The target is a GyrI-like small molecule binding domain-containing protein from Bacteroidaceae.

Target sequence: MEGELKINGKDMYAEYGMFLTEKSQGDYFNLSELLKPSKMKPYTSVSFREENGEKLPEKLPEPKREARDFQLYVAIVGDTPELFSAKYAAVMQLLSSGWLNMDISLTGRTYKVYYQECTAYEPLTGTEDGEVICRMKLKFREPNPEF

Starting nanobody, numbered sequentially along the chain: QVQLVESGGGSVQAGGSLRLSCAASGNTYGIRIYGWFRQAPGKEREGVAALRNVGDRTYYADSVKGRFTVSLDNAKNTVYLQMNSLKPEDTALYYCAARDGLDTRGILDPDKYDYWGQGTQVTVSA

Computed backbone of the complex, before any changes:
Amino acid sequence: MEGELKINGKDMYAEYGMFLTEKSQGDYFNLSELLKPSKMKPYTSVSFREENGEKLPEKLPEPKREARDFQLYVAIVGDTPELFSAKYAAVMQLLSSGWLNMDISLTGRTYKVYYQECTAYEPLTGTEDGEVICRMKLKFREPNPEF
Amino acid sequence: QVQLVESGGGSVQAGGSLRLSCAASGNTYGIRIYGWFRQAPGKEREGVAALRNVGDRTYYADSVKGRFTVSLDNAKNTVYLQMNSLKPEDTALYYCAARDGLDTRGILDPDKYDYWGQGTQVTVSA
Repeated sequence: MEGELKINGKDMYAEYGMFLTEKSQGDYFNLSELLKPSKMKPYTSVSFREENGEKLPEKLPEPKREARDFQLYVAIVGDTPELFSAKYAAVMQLLSSGWLNMDISLTGRTYKVYYQECTAYEPLTGTEDGEVICRMKLKFREPNPEF
Repeated sequence: QVQLVESGGGSVQAGGSLRLSCAASGNTYGIRIYGWFRQAPGKEREGVAALRNVGDRTYYADSVKGRFTVSLDNAKNTVYLQMNSLKPEDTALYYCAARDGLDTRGILDPDKYDYWGQGTQVTVSA
């Protein structure tokens, strides 16, 4: 748990009880999102109405990548409703704070992103201990992906 | 692709103690729950103890509460079962198992687990 996800140098589990999780056992959603390569920008070309296809330079320029969106399933755990509420609020404040440097041990990589939205929120509360757990699907944009 | 390897089984007289170890290796991403199960000859496999590593929650079958303790060493990816005050009815092949997810309903149900070790024999003589 500790060391699996850091945002802006903060260990998210140690600080806020937040960690990467999956929707279902064995689905590998987060890994798939992180490793899916970004789309390449189209080359600049000329297309004449009277001709089929398009015209491109004899040598193609160095290809460039598009920005990409990706989503991650995360969970937040609090031992009590009060602790959960405080952790949840702190996480949402951090996510809304601007640039995020996300260190993800699953891939061994750092992602410079900004938070866009929560696309799914699932309360998992039902434990007998007063424990509160949620699972969220968070959407981020990486403007300059490495691949 | 998690590999689980149990060790620490053996023979002991009633009232004695044993400590089982389960070393987890390979890709443990998403593994949040470890369980100990046992199967005596002619009986169905039954849940003994389980641990969810989020919040370090522990769960025990009624037959072992107060005698057995499950614990996790995160640095070694190793789960332990400390078995004290052993009885002849504790004689069984003991298995380590693992799964992902956070739901603890049926945490002692062997059908909820995806990864299994080969087992280690525990024999308790009267």

All structures here are predicted, and each verdict on binding comes from scoring their interfaces, not from measurement.

Arg32Leu + Arg99Lys is predicted to be neutral, so the starting nanobody remains the working design. In CDR1, Arg32 forms a salt bridge with target Glu4, hydrogen-bonds to the backbone of target Leu20 and lies against target Met1. Leucine gives these up and meets target Gln25 instead, which suggests that they are dispensable here. Neither side chain at CDR3 position 99 makes lasting contact.

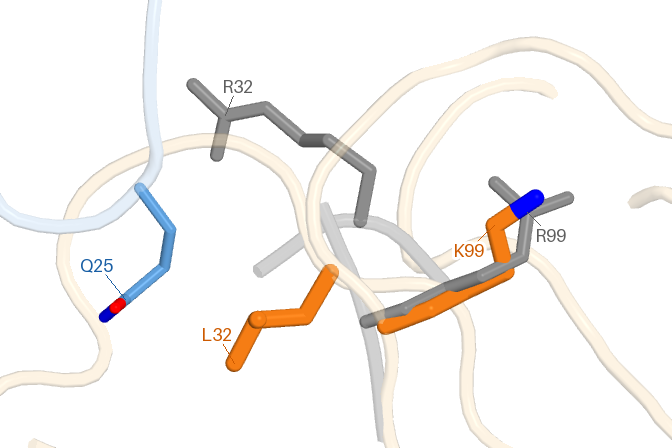
Arg32Leu + Arg99Lys near target Gln25, with the old binder laid onto the new pose, old side chains in gray, new ones in orange and target residues in blue. These views use one predicted model apiece and draw its polar contacts as dashes; the text counts only contacts that most of the models share.

Arg32Leu + Arg52Asn is predicted to be highly deleterious. The mutant cannot be placed reliably on the target. Since Arg32Leu was tolerated before, suspicion falls on CDR2, where short, uncharged asparagine cannot reproduce the salt bridge from Arg52 to target Glu131.

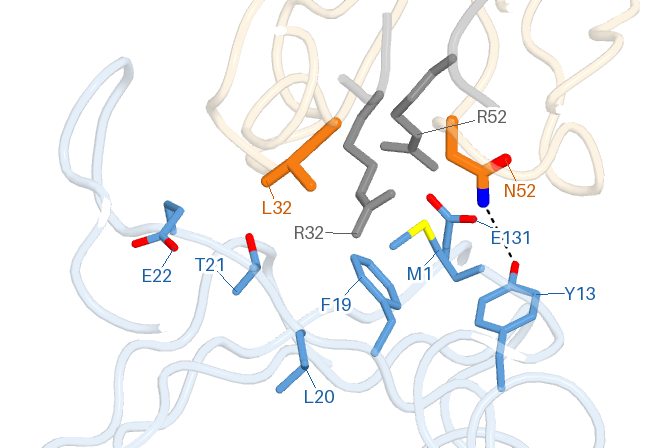
Arg32Leu + Arg52Asn with target Met1, Tyr13, Phe19, Leu20, Glu22 and Glu131.

With Arg52Gly + Asp100Leu, predicted affinity is far lower. Again no dependable binding mode emerges. Glycine removes the side chain that pairs with target Glu131, while leucine puts a hydrocarbon where CDR3 Asp100 rests against polar target Gln25. Losing Arg52 is the common factor with the previous mutant, though both substitutions may contribute.

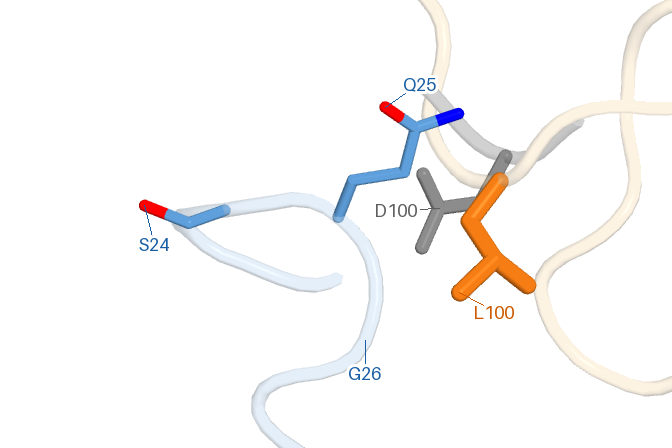
Asp100Leu beside target Ser24, Gln25 and Gly26, with the mutant laid onto the earlier design's pose.

Gly30Asn + Tyr115Leu is predicted to improve binding and becomes the working design. Asparagine gives CDR1 a polar side chain against target Glu22, where glycine made no lasting contact. Neighboring Tyr29 loses its hydrogen bond to that glutamate but now reaches target Leu20. Position 115 in CDR3 stays off the target with either residue. The added CDR1 contact is a plausible cause, but an indirect effect of Leu115 is also possible.

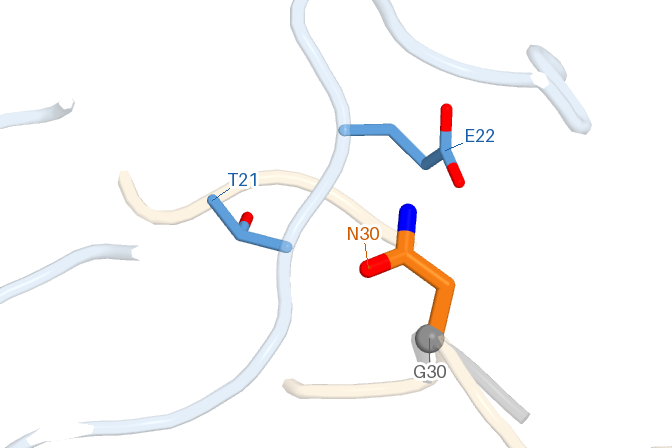
Gly30Asn beside target Thr21 and Glu22.

Tyr29Phe + Arg57Asn is far inferior by the score. The model no longer settles on a convincing complex. In the working design, Tyr29 nestles against target Leu20, Glu22 and Leu106 and hydrogen-bonds to the target's own Asn30. Phenylalanine keeps the ring but lacks the hydroxyl. In CDR2, asparagine removes the charge with which Arg57 bridges target Asp79 and Glu131. Either loss could explain the result.

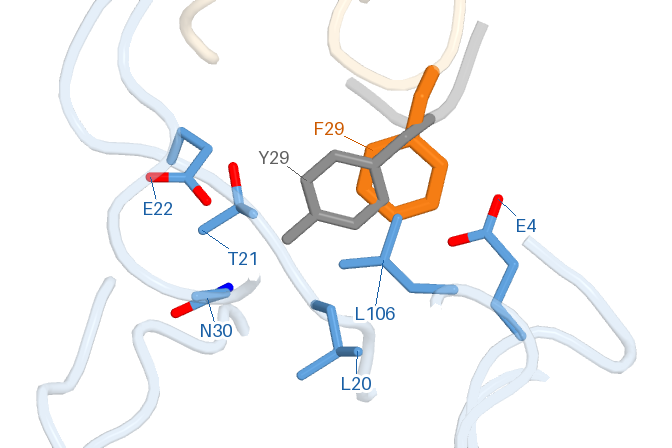
Tyr29Phe with target Glu4, Leu20, Thr21, Glu22, Asn30 and Leu106.

Asn53Thr + Asp103Thr is predicted to be harmful. CDR2 Asn53 only grazes target Met1 and Tyr13, and threonine loses even that. In CDR3, Thr103 brushes target Leu124, whereas aspartate had no stable partner. These small changes do not readily explain the decline, although a β-branched residue might disturb either loop.

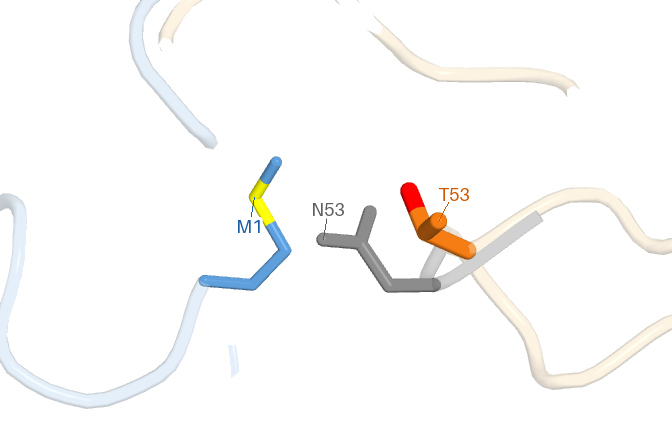
Asn53Thr near target Met1.

Arg52Lys + Gly55Trp is predicted to impair binding severely. The mutant has no trustworthy pose. Lysine keeps the positive charge but lacks the reach and forked hydrogen bonding that arginine offers target Glu131. CDR2 Gly55 comes close enough to target Tyr13 to hydrogen-bond through its backbone, so tryptophan may simply not fit. With both changed, whether lysine alone would serve remains open.

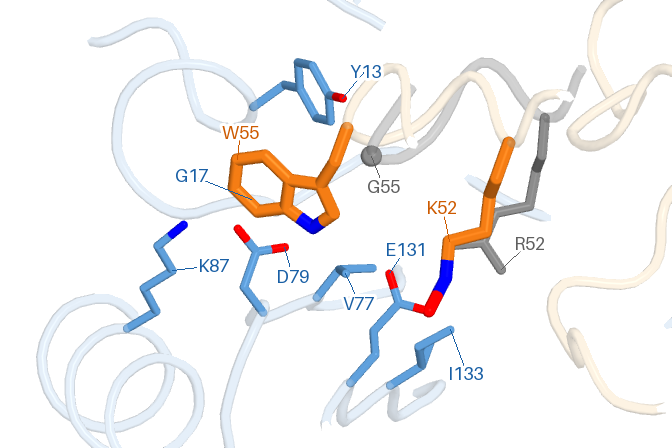
Gly55Trp + Arg52Lys with target Tyr13, Val77, Asp79, Glu131 and Ile133.

For Tyr29Ile + Leu102Trp, predicted affinity is much lower. No reliable complex is found. Isoleucine removes both the ring and the hydroxyl that Tyr29 presents to the target. CDR3 Leu102 sits against target Phe19, and although tryptophan is also hydrophobic, its bulk may crowd that surface. The two effects cannot be separated.

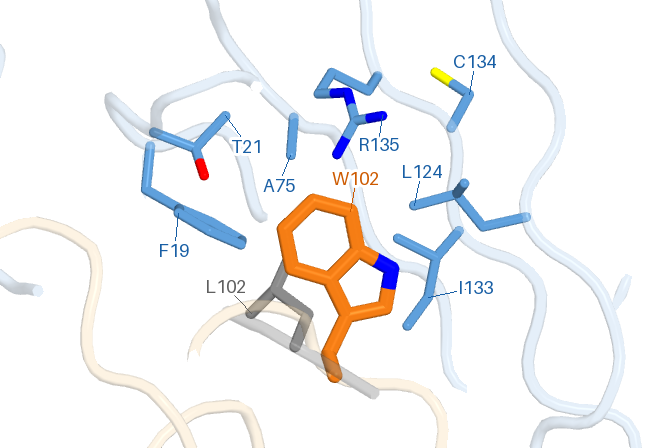
Leu102Trp with target Phe19, Thr21, Ala75, Leu124, Ile133 and Arg135.

Arg32Leu + Asn53Asp is predicted to be deleterious. Leu32 gives up the polar links to target Glu4 and Leu20 and only skims target Met1 and Thr21, while binder Tyr29 loses contact with target Leu20. Asp53 still grazes target Met1. Removing a positive charge and adding a negative one may suit this acidic surface poorly. Arg32Leu was tolerated in a different background, so the cost could lie with Asp53 or with the combination.

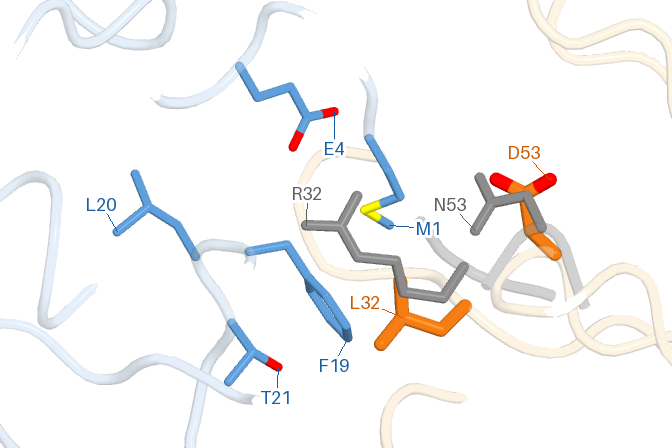
Arg32Leu + Asn53Asp with target Met1, Glu4, Phe19, Leu20 and Thr21.

Asp100Ser + Asp114Val is predicted to be beneficial, and both CDR3 substitutions join the working design. Serine stays against target Gln25 but lacks the hydrogen bond that Asp100 had been making to the backbone of target Gly26. Valine packs against that glutamine, which Asp114 only brushed. Elsewhere, Tyr29 regains its hydrogen bond to target Glu22, and Arg105 meets target Gly126. Closer packing or reduced negative charge could underlie the gain.

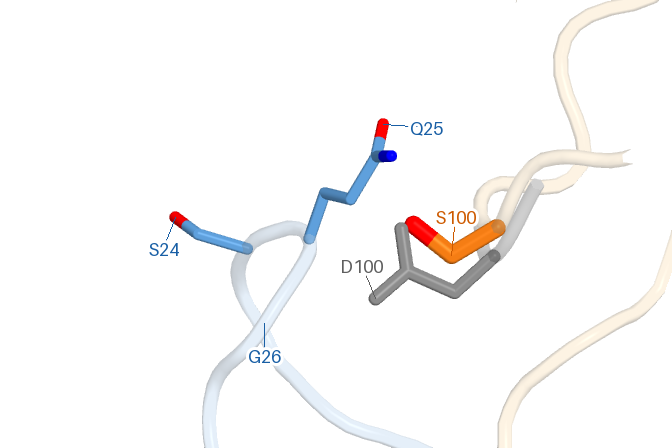
Asp100Ser beside target Ser24, Gln25 and Gly26.

Asn30Lys + Arg105Lys is predicted to be very harmful. The mutant's placement on the target becomes uncertain. Binder Asn30 had rested against target Glu22, and CDR3 Arg105 against target Gly126. Lysine might seem a natural partner for the glutamate, but its long chain may fit poorly there. The old contacts alone do not account for so large a drop.

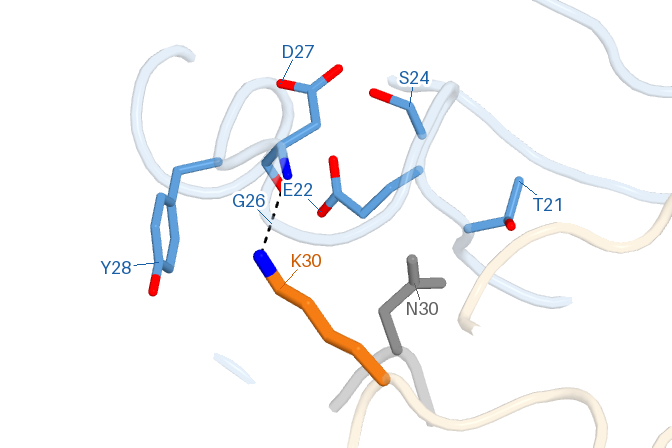
Asn30Lys with target Thr21, Glu22, Ser24, Gly26, Asp27 and Tyr28.

Ile31Met + Arg105Asp is superior by the score and is carried forward. CDR1 position 31 has no lasting target contact before or after, and Asp105 gives up arginine's contact with target Gly126. The contacts therefore do not explain the gain. Arg105 does appear dispensable, which points toward Asn30Lys as the likelier problem in the preceding mutant.

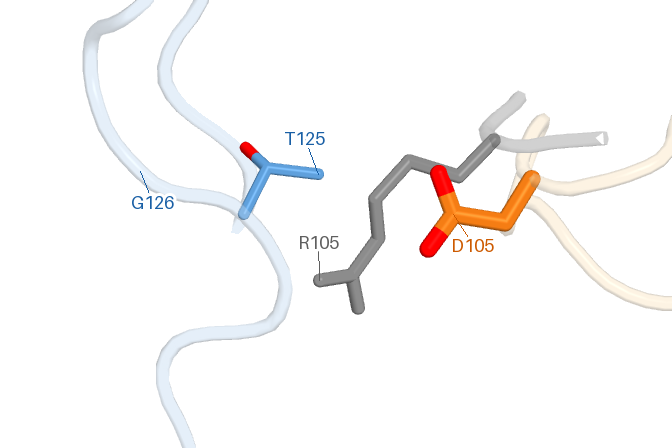
Arg105Asp near target Thr125 and Gly126.

Tyr59Leu + Ser100Glu is predicted to be helpful and becomes the working design. Glu100 keeps the packing against target Gln25 and restores the hydrogen bond to the backbone of target Gly26, plausibly through its longer reach. CDR2 position 59 stays clear of the target. Nearby contacts also shift: Val54 trades target Val77 for target Tyr13, and framework Asn74 meets target Met1 as Arg32 leaves it. The gain cannot be assigned to glutamate alone.

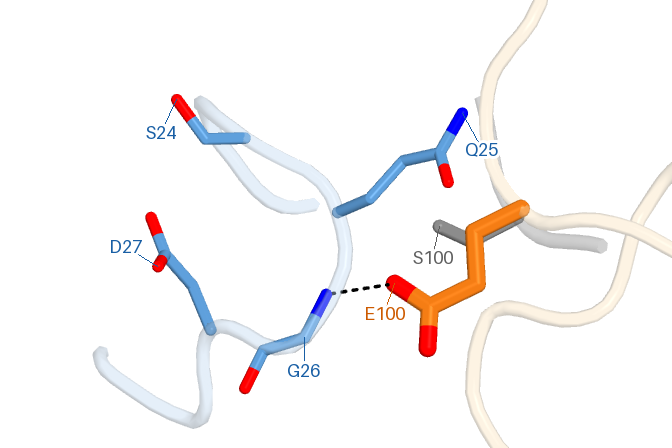
Ser100Glu beside target Ser24, Gln25, Gly26 and Asp27.

With Glu100Asp + Leu115Tyr, predicted affinity is lower. Aspartate retains the contacts with target Gln25 and Gly26, and position 115 remains off the target, so no lost contact explains the result. The shorter acid may hold the same hydrogen bond less comfortably, or tyrosine may alter how CDR3 sits.

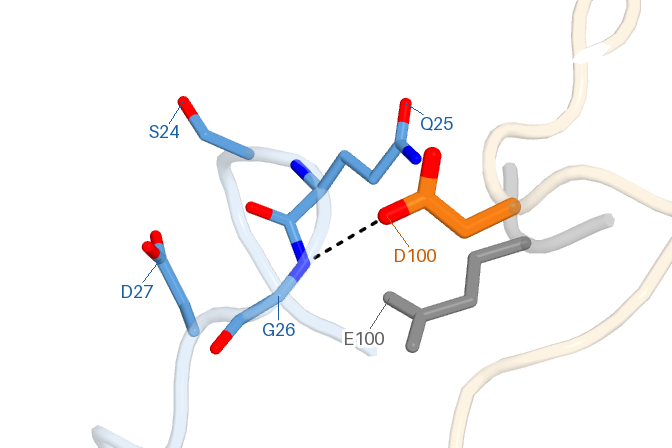
Glu100Asp, from the mutant with Leu115Tyr, beside target Ser24, Gln25, Gly26 and Asp27.

Glu100Asp + Val114Asp is predicted to impair binding. Asp100 keeps glutamate's contacts and even adds a hydrogen bond from its backbone to target Gln25. Asp114 grazes that glutamine, which Val114 no longer touches consistently in the working design. Extra contacts thus need not help. Both mutants carrying Glu100Asp fall behind, suggesting a preference for the longer acid, although each also reverses an earlier accepted substitution.

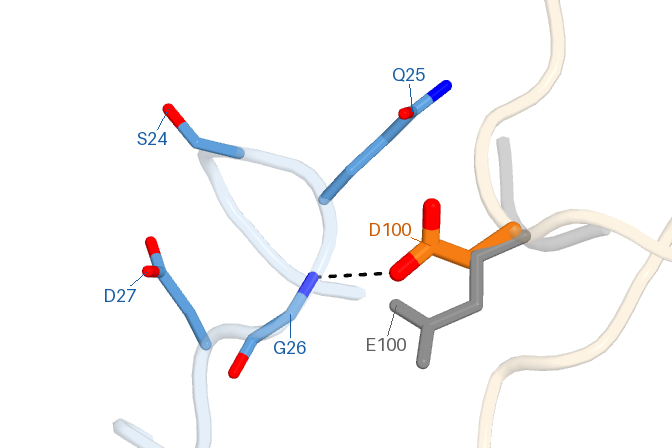
Glu100Asp, from the mutant with Val114Asp, beside target Ser24, Gln25, Gly26 and Asp27.

The best design overall carries Gly30Asn + Ile31Met + Tyr59Leu + Asp100Glu + Arg105Asp + Asp114Val + Tyr115Leu. It is far superior to the start by the score, and its interface is modelled with confidence.

Final sequence: QVQLVESGGGSVQAGGSLRLSCAASGNTYNMRIYGWFRQAPGKEREGVAALRNVGDRTLYADSVKGRFTVSLDNAKNTVYLQMNSLKPEDTALYYCAAREGLDTDGILDPDKYVLWGQGTQVTVSA

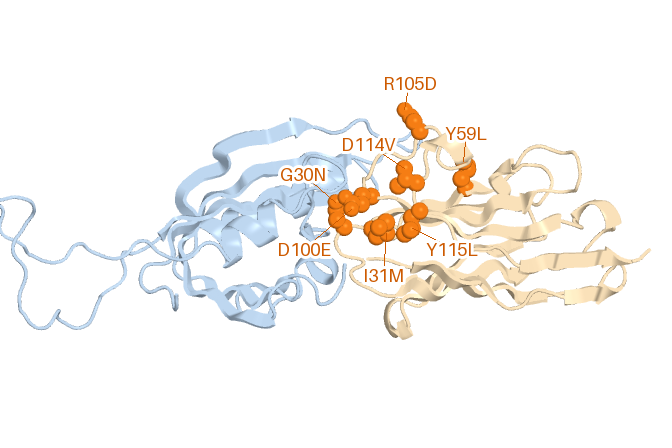
The whole final complex, with the target in pale blue, the binder in pale orange and side chains that differ from the start as orange spheres.

Against this target, the predictions favor arginines at binder positions 52 and 57, facing target Glu131, with Arg57 also pairing with target Asp129 in the final model. They favor keeping Gly55 close to target Tyr13, and the moderate hydrophobic side chains of Val54 and Leu102 on target Phe19. In CDR1, Tyr29 supplies a ring for packing and a hydroxyl for hydrogen bonding, and binder Asn30 adds a compact polar contact with target Glu22. Arg32 pairs with target Glu4 but seems more negotiable. In CDR3, glutamate at 100 is preferred against target Gln25 and Gly26. Met31, Leu59, Asp105, Val114 and Leu115 accompany predicted gains without lasting contacts in the final model.

The predictions argue against replacing Tyr29, Arg52, Asn53 or Arg57, against tryptophan at 55 or 102, and against lysine at 30. Every substitution was tried as part of a pair, so these preferences are inferred, and they are firmest where a pattern recurs, above all at Arg52.